Q: Which surface of AlpA, the Kingella prophage CP4-57 regulatory protein, does this three-helix minibinder cover?

Target: MQLTETTAQELIKRIEQLAQSQQKTWLSTLTEKSTTLLTTQDIAQLTNFSYHHTYTDIVARPDFPRPIKISKAGKGRECRRWIAGEVISYLKSLSKI

Starting binder: MSAALLAQLRSFRSKRELRRVFRIYRRAYRRTLRDVKQEIRDNKAALKTASKENARPLRLRIRGRQQVKRELQRDFRQVKAIVDQ

Computed backbone of the complex, before any changes:
Amino acid sequence: MQLTETTAQELIKRIEQLAQSQQKTWLSTLTEKSTTLLTTQDIAQLTNFSYHHTYTDIVARPDFPRPIKISKAGKGRECRRWIAGEVISYLKSLSKI
Amino acid sequence: MSAALLAQLRSFRSKRELRRVFRIYRRAYRRTLRDVKQEIRDNKAALKTASKENARPLRLRIRGRQQVKRELQRDFRQVKAIVDQ
Repeated sequence: MQLTETTAQELIKRIEQLAQSQQKTWLSTLTEKSTTLLTTQDIAQLTNFSYHHTYTDIVARPDFPRPIKISKAGKGRECRRWIAGEVISYLKSLSKI
Repeated sequence: MSAALLAQLRSFRSKRELRRVFRIYRRAYRRTLRDVKQEIRDNKAALKTASKENARPLRLRIRGRQQVKRELQRDFRQVKAIVDQ
């Protein structure tokens, strides 16, 4: 049914929006000394780019910090993590040069 | 959850179709809730050994994820109530 499929898609989209929400306050507490691990989505929010652009371009750049891979990421989920301090240092180097 | 989406759920004439929508939604909800709960547990564990500089970001992350958990659960209760009437 068209209504059933549309309604299910809207409910799933709501779930995804909630799950992807980030608190800007949390991200603003990160410094070059932070050892917190960031996901691709966290980096997207830091850089104000889409998830897709971040995934395909930003984190793929040769000079972007190297990721750490975690072995317990769920199937089909991003397994890469970045040390927050390294990402912050990288981003600051771009704004000063 | 938006009033429009809740009204859309209430507009179903077929209980069978409404239950089909609910099963699809519940599967996604359960999967996502599990992931959020795991994130909370992982960050709480990291907090136990965190330096002063890392403790605040972890506490704020935990608080944010707990809020997401509450919102997911609240939405689910609203949908389930409509399906169960």

A: It covers a largely hydrophobic face of the target's first helix, plus the region around target W26. All structures and binding effects here are computed, not measured. Each design alters the best binder so far, the incumbent.

Q: Binder Q8 hydrogen-bonds to target T7 and E10, Y25 touches target L11 and I15, and R65 hydrogen-bonds to target backbone. Tighter or looser binding after Q8N/Y25I/R65L?

A: Much looser, the prediction says, with no reliable pose. Shorter side chains may miss their partners, and leucine cannot supply arginine's hydrogen bonds.

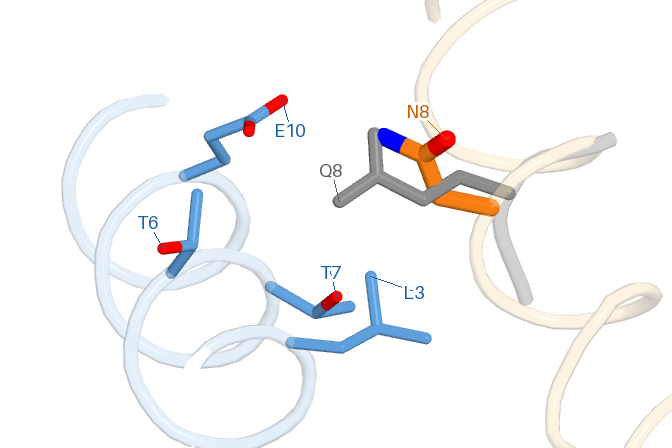
Q8N overlaid on the earlier pose near target T7 and E10, with the old side chain gray, the new orange and target residues blue. Dashes in these pictures mark polar contacts in a single prediction; the discussion ignores those that don't recur across predictions.

Q: Binder F12 touches target L3, T4 and T7, I24 meets target A8, and R19 lacks a steady partner. Would you expect F12A/R19K/I24E to loosen the hold?

A: Yes, greatly, and the predicted placement is uncertain. Losing two hydrophobic side chains probably hurts.

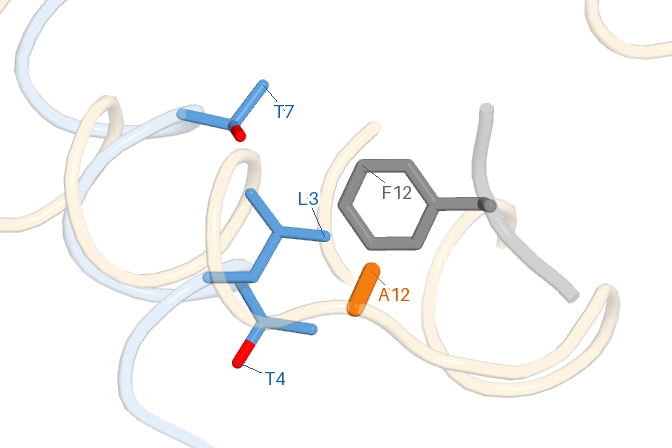
F12A overlaid near target L3, T4 and T7.

Q: Binder R20 grazes target M1 and T4; A28, target I12 and I15; L60, target W26 and T29. Is R20Q/A28N/L60F favourable or unfavourable?

A: Strongly unfavourable in prediction, with no dependable pose. Polar asparagine may suit those isoleucines poorly.

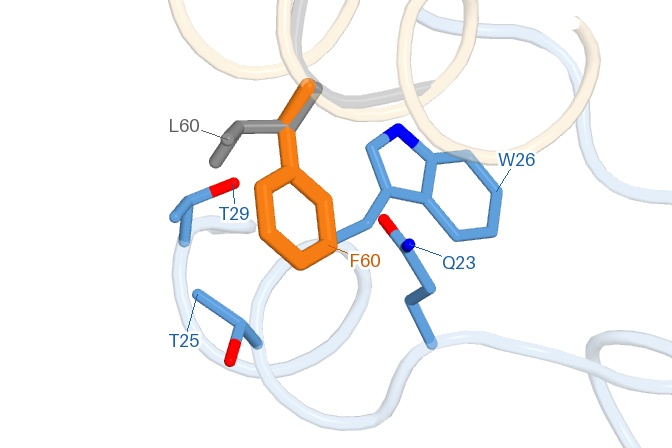
L60F overlaid near target W26 and T29.

Q: Consider R56Y/L60F in helix 3, where both original residues brush target T29. Does it raise, lower or preserve binding?

A: It roughly preserves predicted binding. F60 rests against target T25 and W26 without net benefit, while Y56 stays peripheral. The incumbent stands.

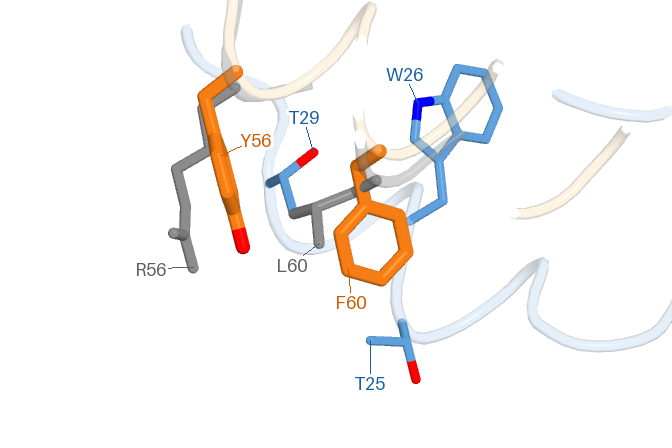
R56Y/L60F beside target T25, W26 and T29.

Q: Binder Q8 hydrogen-bonds to target T7 and E10, and E17 touches target T4. Your verdict on Q8R/E17V: tighter, looser or the same?

A: Predicted tighter, making this the incumbent. R8 forms a salt bridge with target E10, while V17 still touches target T4. The charge pair plausibly helps, though neither change is isolated.

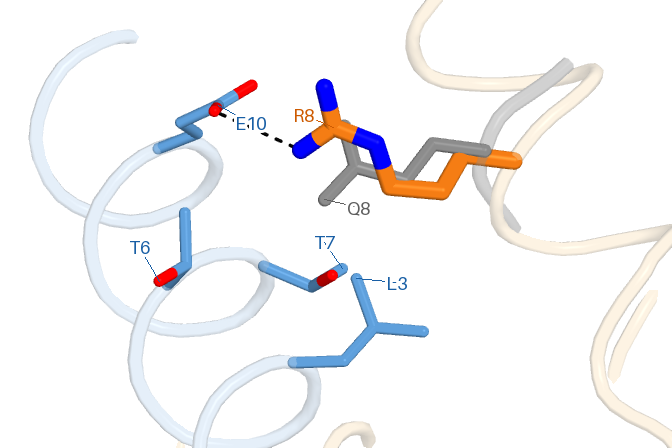
Q8R beside target L3, T7 and E10.

Q: Binder L9 touches target L11, R20 skims target T4, and R61 lies against target W26 and pairs with target D42. Is L9W/R20T/R61F an upgrade or a downgrade?

A: A large predicted downgrade, with placement unresolved. Tryptophan may crowd helix 1's contact, and phenylalanine cannot keep the salt bridge.

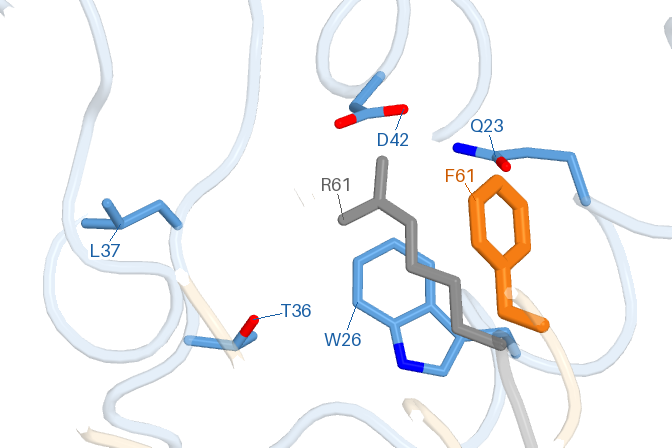
R61F beside target W26 and D42.

Q: Binder V17 meets target T4, P57 touches target T29 and L30, and D75 pairs with target R14. Tighter or looser after V17N/P57E/D75Y?

A: Looser, as modelled. N17 keeps its contact and E57 hydrogen-bonds to target W26 and S34. Y75 trades the salt bridge for packing against target R14 and L18, perhaps a poor exchange.

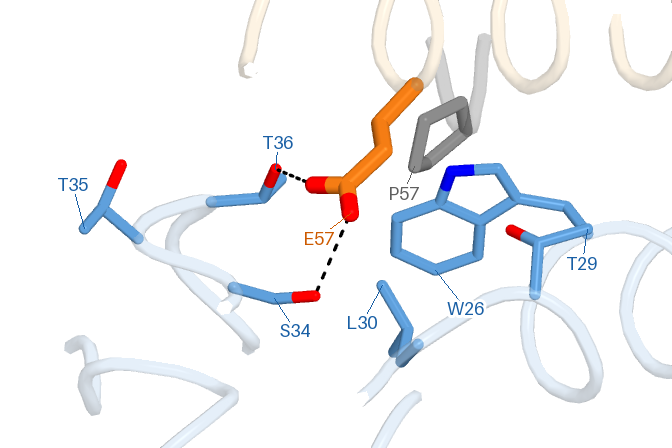
P57E beside target W26 and S34.

Q: Binder P57 touches target T29 and L30, and R61 engages target W26 and D42. Would you expect P57N/R61M to loosen the hold?

A: Yes, the predicted hold loosens. N57 hydrogen-bonds to target S34 and M61 touches target W26 and T36, apparently too little here to offset the lost packing and salt bridge.

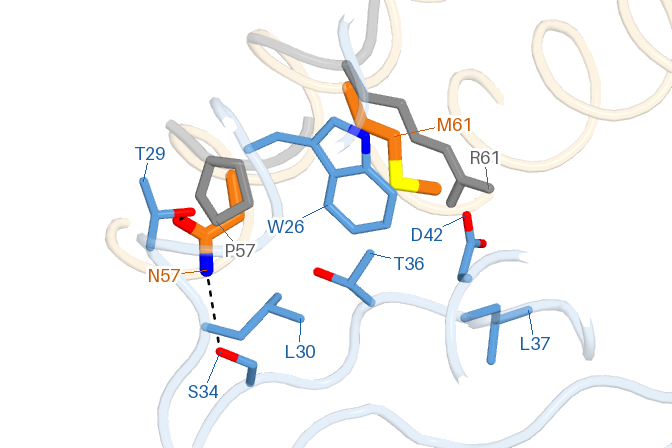
P57N/R61M beside target W26, S34 and T36.

Q: Binder A28 sits against target I12, R56 grazes target T29, and P57 touches target T29 and L30. Is A28E/R56E/P57F favourable or unfavourable?

A: Predicted to be very unfavourable, without a trustworthy pose. Placing a charge against isoleucine is one possible cause.

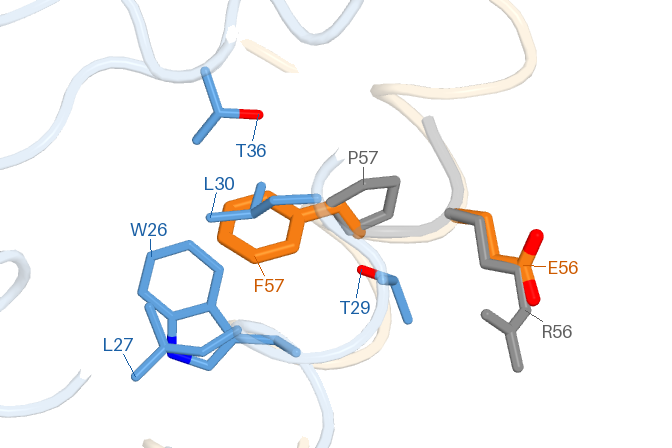
R56E/P57F overlaid near target T29 and L30.

Q: Consider E53Q/G64Q in helix 3, where E53 touches target K33 and G64 scarcely reaches target Q22. Does it raise, lower or preserve binding?

A: It lowers computed binding. Q53 keeps its partner and Q64 rests on target Q22, so the contacts leave this unexplained.

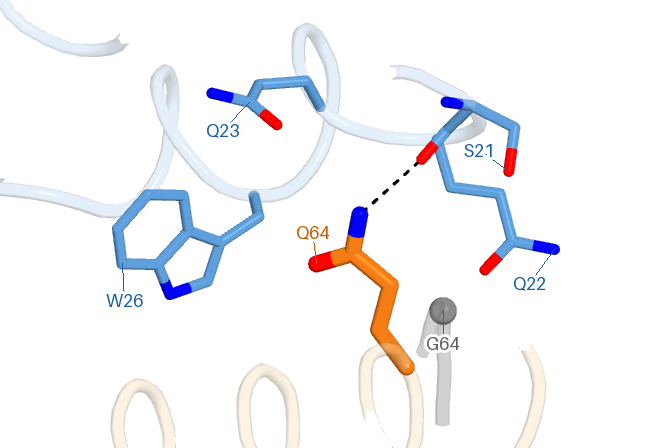
G64Q beside target Q22 and W26.

Q: Binder R8 pairs with target E10, A28 touches target I12, and R34 sits near the like-charged target R77. Your verdict on R8M/A28N/R34I?

A: Far looser in prediction, with no settled pose. Losing the salt bridge and putting asparagine beside isoleucine may outweigh any relief from repulsion.

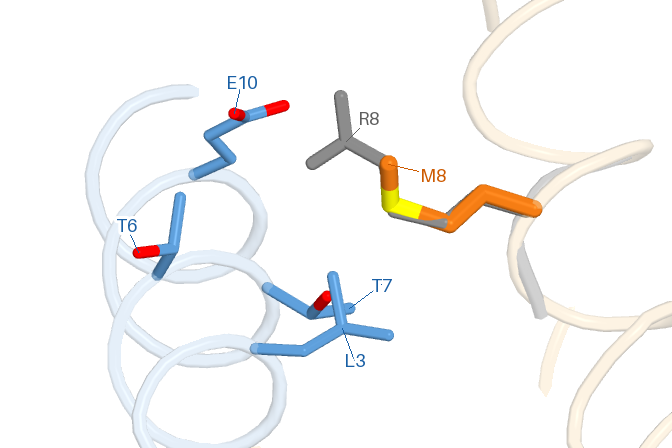
R8M overlaid near target T7 and E10.

Q: Binder V17, E71 and D75 engage target T4, L18 and R14, respectively. Is V17F/E71W/D75M an upgrade or a downgrade?

A: A steep predicted downgrade, with uncertain docking. Methionine cannot pair with arginine's charge, and the rings may be too bulky.

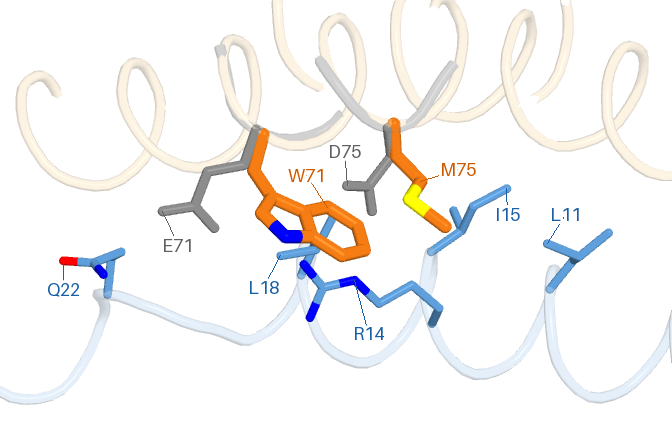
E71W/D75M overlaid near target R14 and L18.

Q: Binder L5 touches target E10 and L11, and E71 touches target L18. Tighter or looser after L5M/E71L?

A: Predicted looser, although both positions keep their partners. Binder R74 now lies near target R14, so removing the glutamate may expose repulsion.

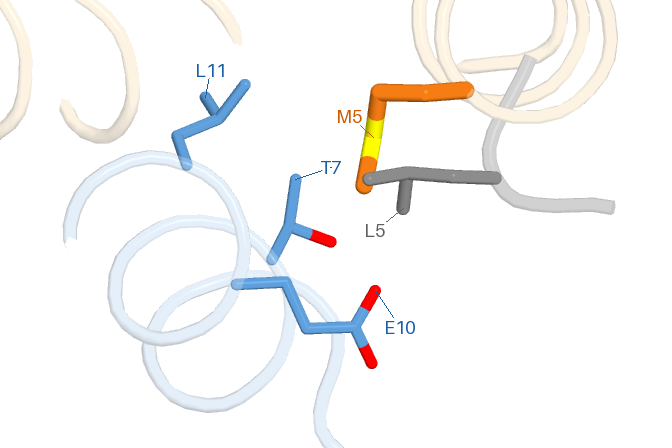
L5M beside target E10 and L11.

Q: Binder L5 rests on target E10 and L11, while L58 and V79 skim target T36 and L11, respectively. Would you expect L5F/L58F/V79L to loosen the hold?

A: Yes, sharply, with no convincing predicted pose. All three side chains grow, so crowding is plausible.

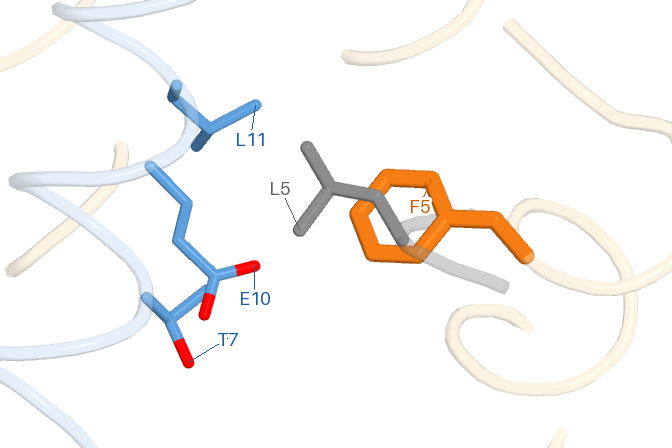
L5F overlaid near target E10 and L11.

Q: Binder M1 touches target L11, while D35 and R61 pair with target R77 and D42, respectively. Is M1Y/D35I/R61L favourable or unfavourable?

A: Highly unfavourable, as computed. Y1 hydrogen-bonds to target L11's backbone and L61 touches target W26, but I35 has no steady partner. Losing both salt bridges probably contributes.

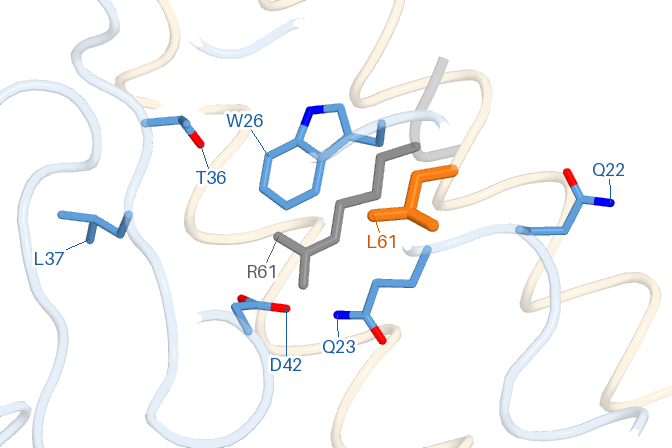
R61L beside target W26 and D42.

Q: Consider P57N/R61M/G64T. Binder P57 touches target T29 and L30, R61 engages target W26 and D42, and G64 grazes target Q22. Does it raise, lower or preserve binding?

A: It greatly raises predicted binding and becomes the incumbent. N57 hydrogen-bonds to target T29, T36 and the W26 backbone. M61 touches target W26 and T36, T64 meets target Q22 and W26, and helix 2 gains contacts with target L37 and T39.

Since P57N/R61M alone fares worse, G64T makes the difference in this background. Compact, branched threonine may seat the helix against the tryptophan, aligning its neighbours.

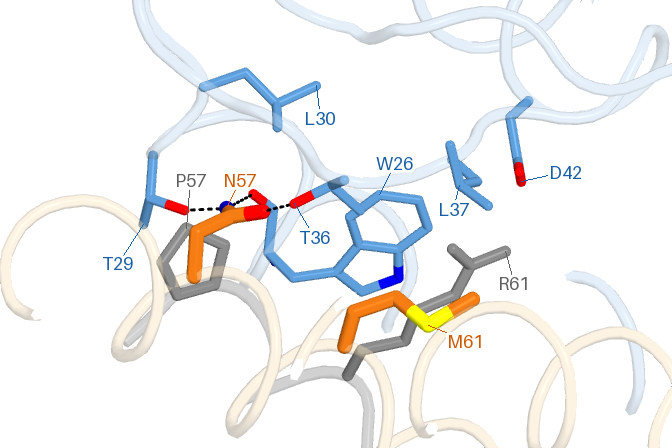
P57N/R61M beside target W26, T29 and T36.

Q: Binder Y25 covers target L11 and I15, and E71 touches target L18. Your verdict on Y25M/E71V?

A: Much looser in prediction, with no reliable placement. Methionine may cover that hydrophobic patch less well than a ring, though E71V could share the blame.

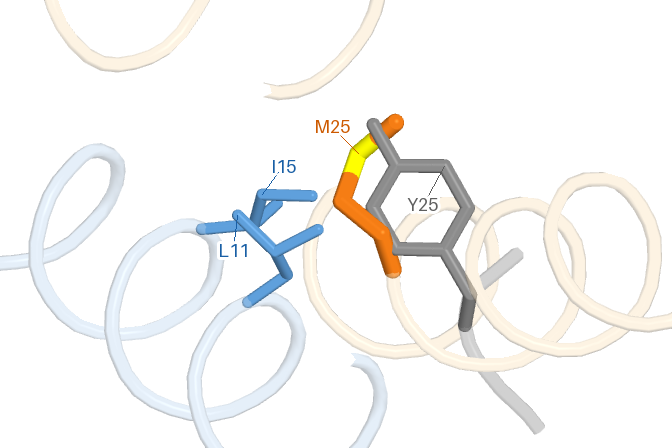
Y25M beside target L11 and I15.

Q: Binder V17 touches target T4, V36 lacks a steady partner, and L72 meets target I15 and L18. Is V17E/V36I/L72I an upgrade or a downgrade?

A: A predicted upgrade, and the new incumbent. The restored E17 touches target T4, I36 still lacks a partner, and I72 shifts to target L18 and A19. Binder E71 gains a hydrogen bond to target Q22. Helix 3 may sit better, but no single change earns the credit.

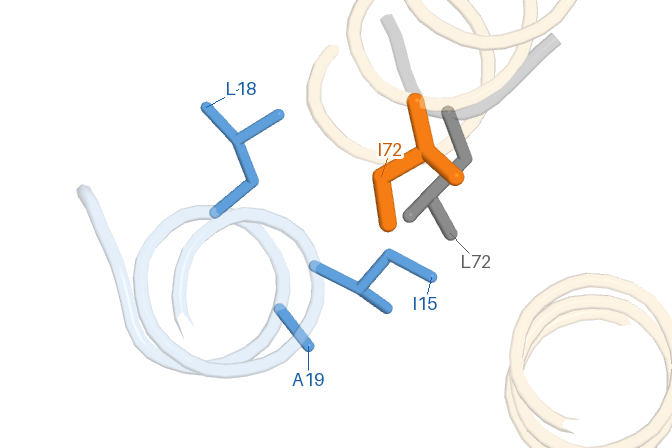
L72I beside target I15, L18 and A19.

Q: Which design is best overall?

A: The one carrying Q8R/V36I/P57N/R61M/G64T/L72I, predicted to bind far better than the start, with a confidently modelled interface: MSAALLARLRSFRSKRELRRVFRIYRRAYRRTLRDIKQEIRDNKAALKTASKENARNLRLMIRTRQQVKREIQRDFRQVKAIVDQ

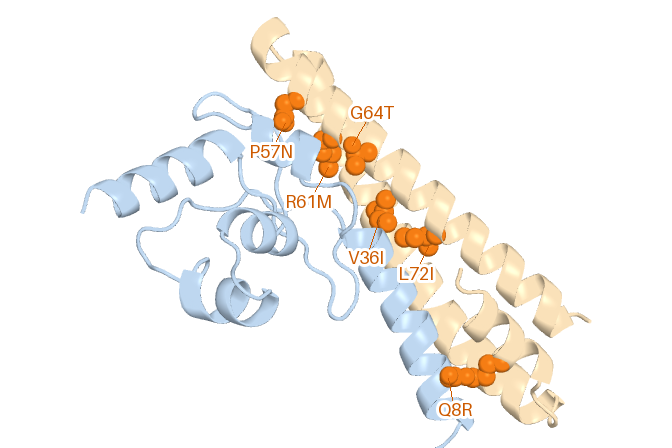
The final complex, with the target pale blue, the binder pale orange and changed side chains as orange spheres.

Q: What does this target want from a binder?

A: The predictions favour hydrophobic packing from binder L5, L9, F12, Y25 and I72 along the target's first helix, with binder R8, D35 and D75 pairing with target E10, R77 and R14. Around target W26, they favour hydrogen-bonding N57, flexible M61 and compact T64 together.

They disfavour losing those salt bridges, polar residues at binder position 28, and bulky rings at 5 or 9, though each warning comes from designs carrying several changes.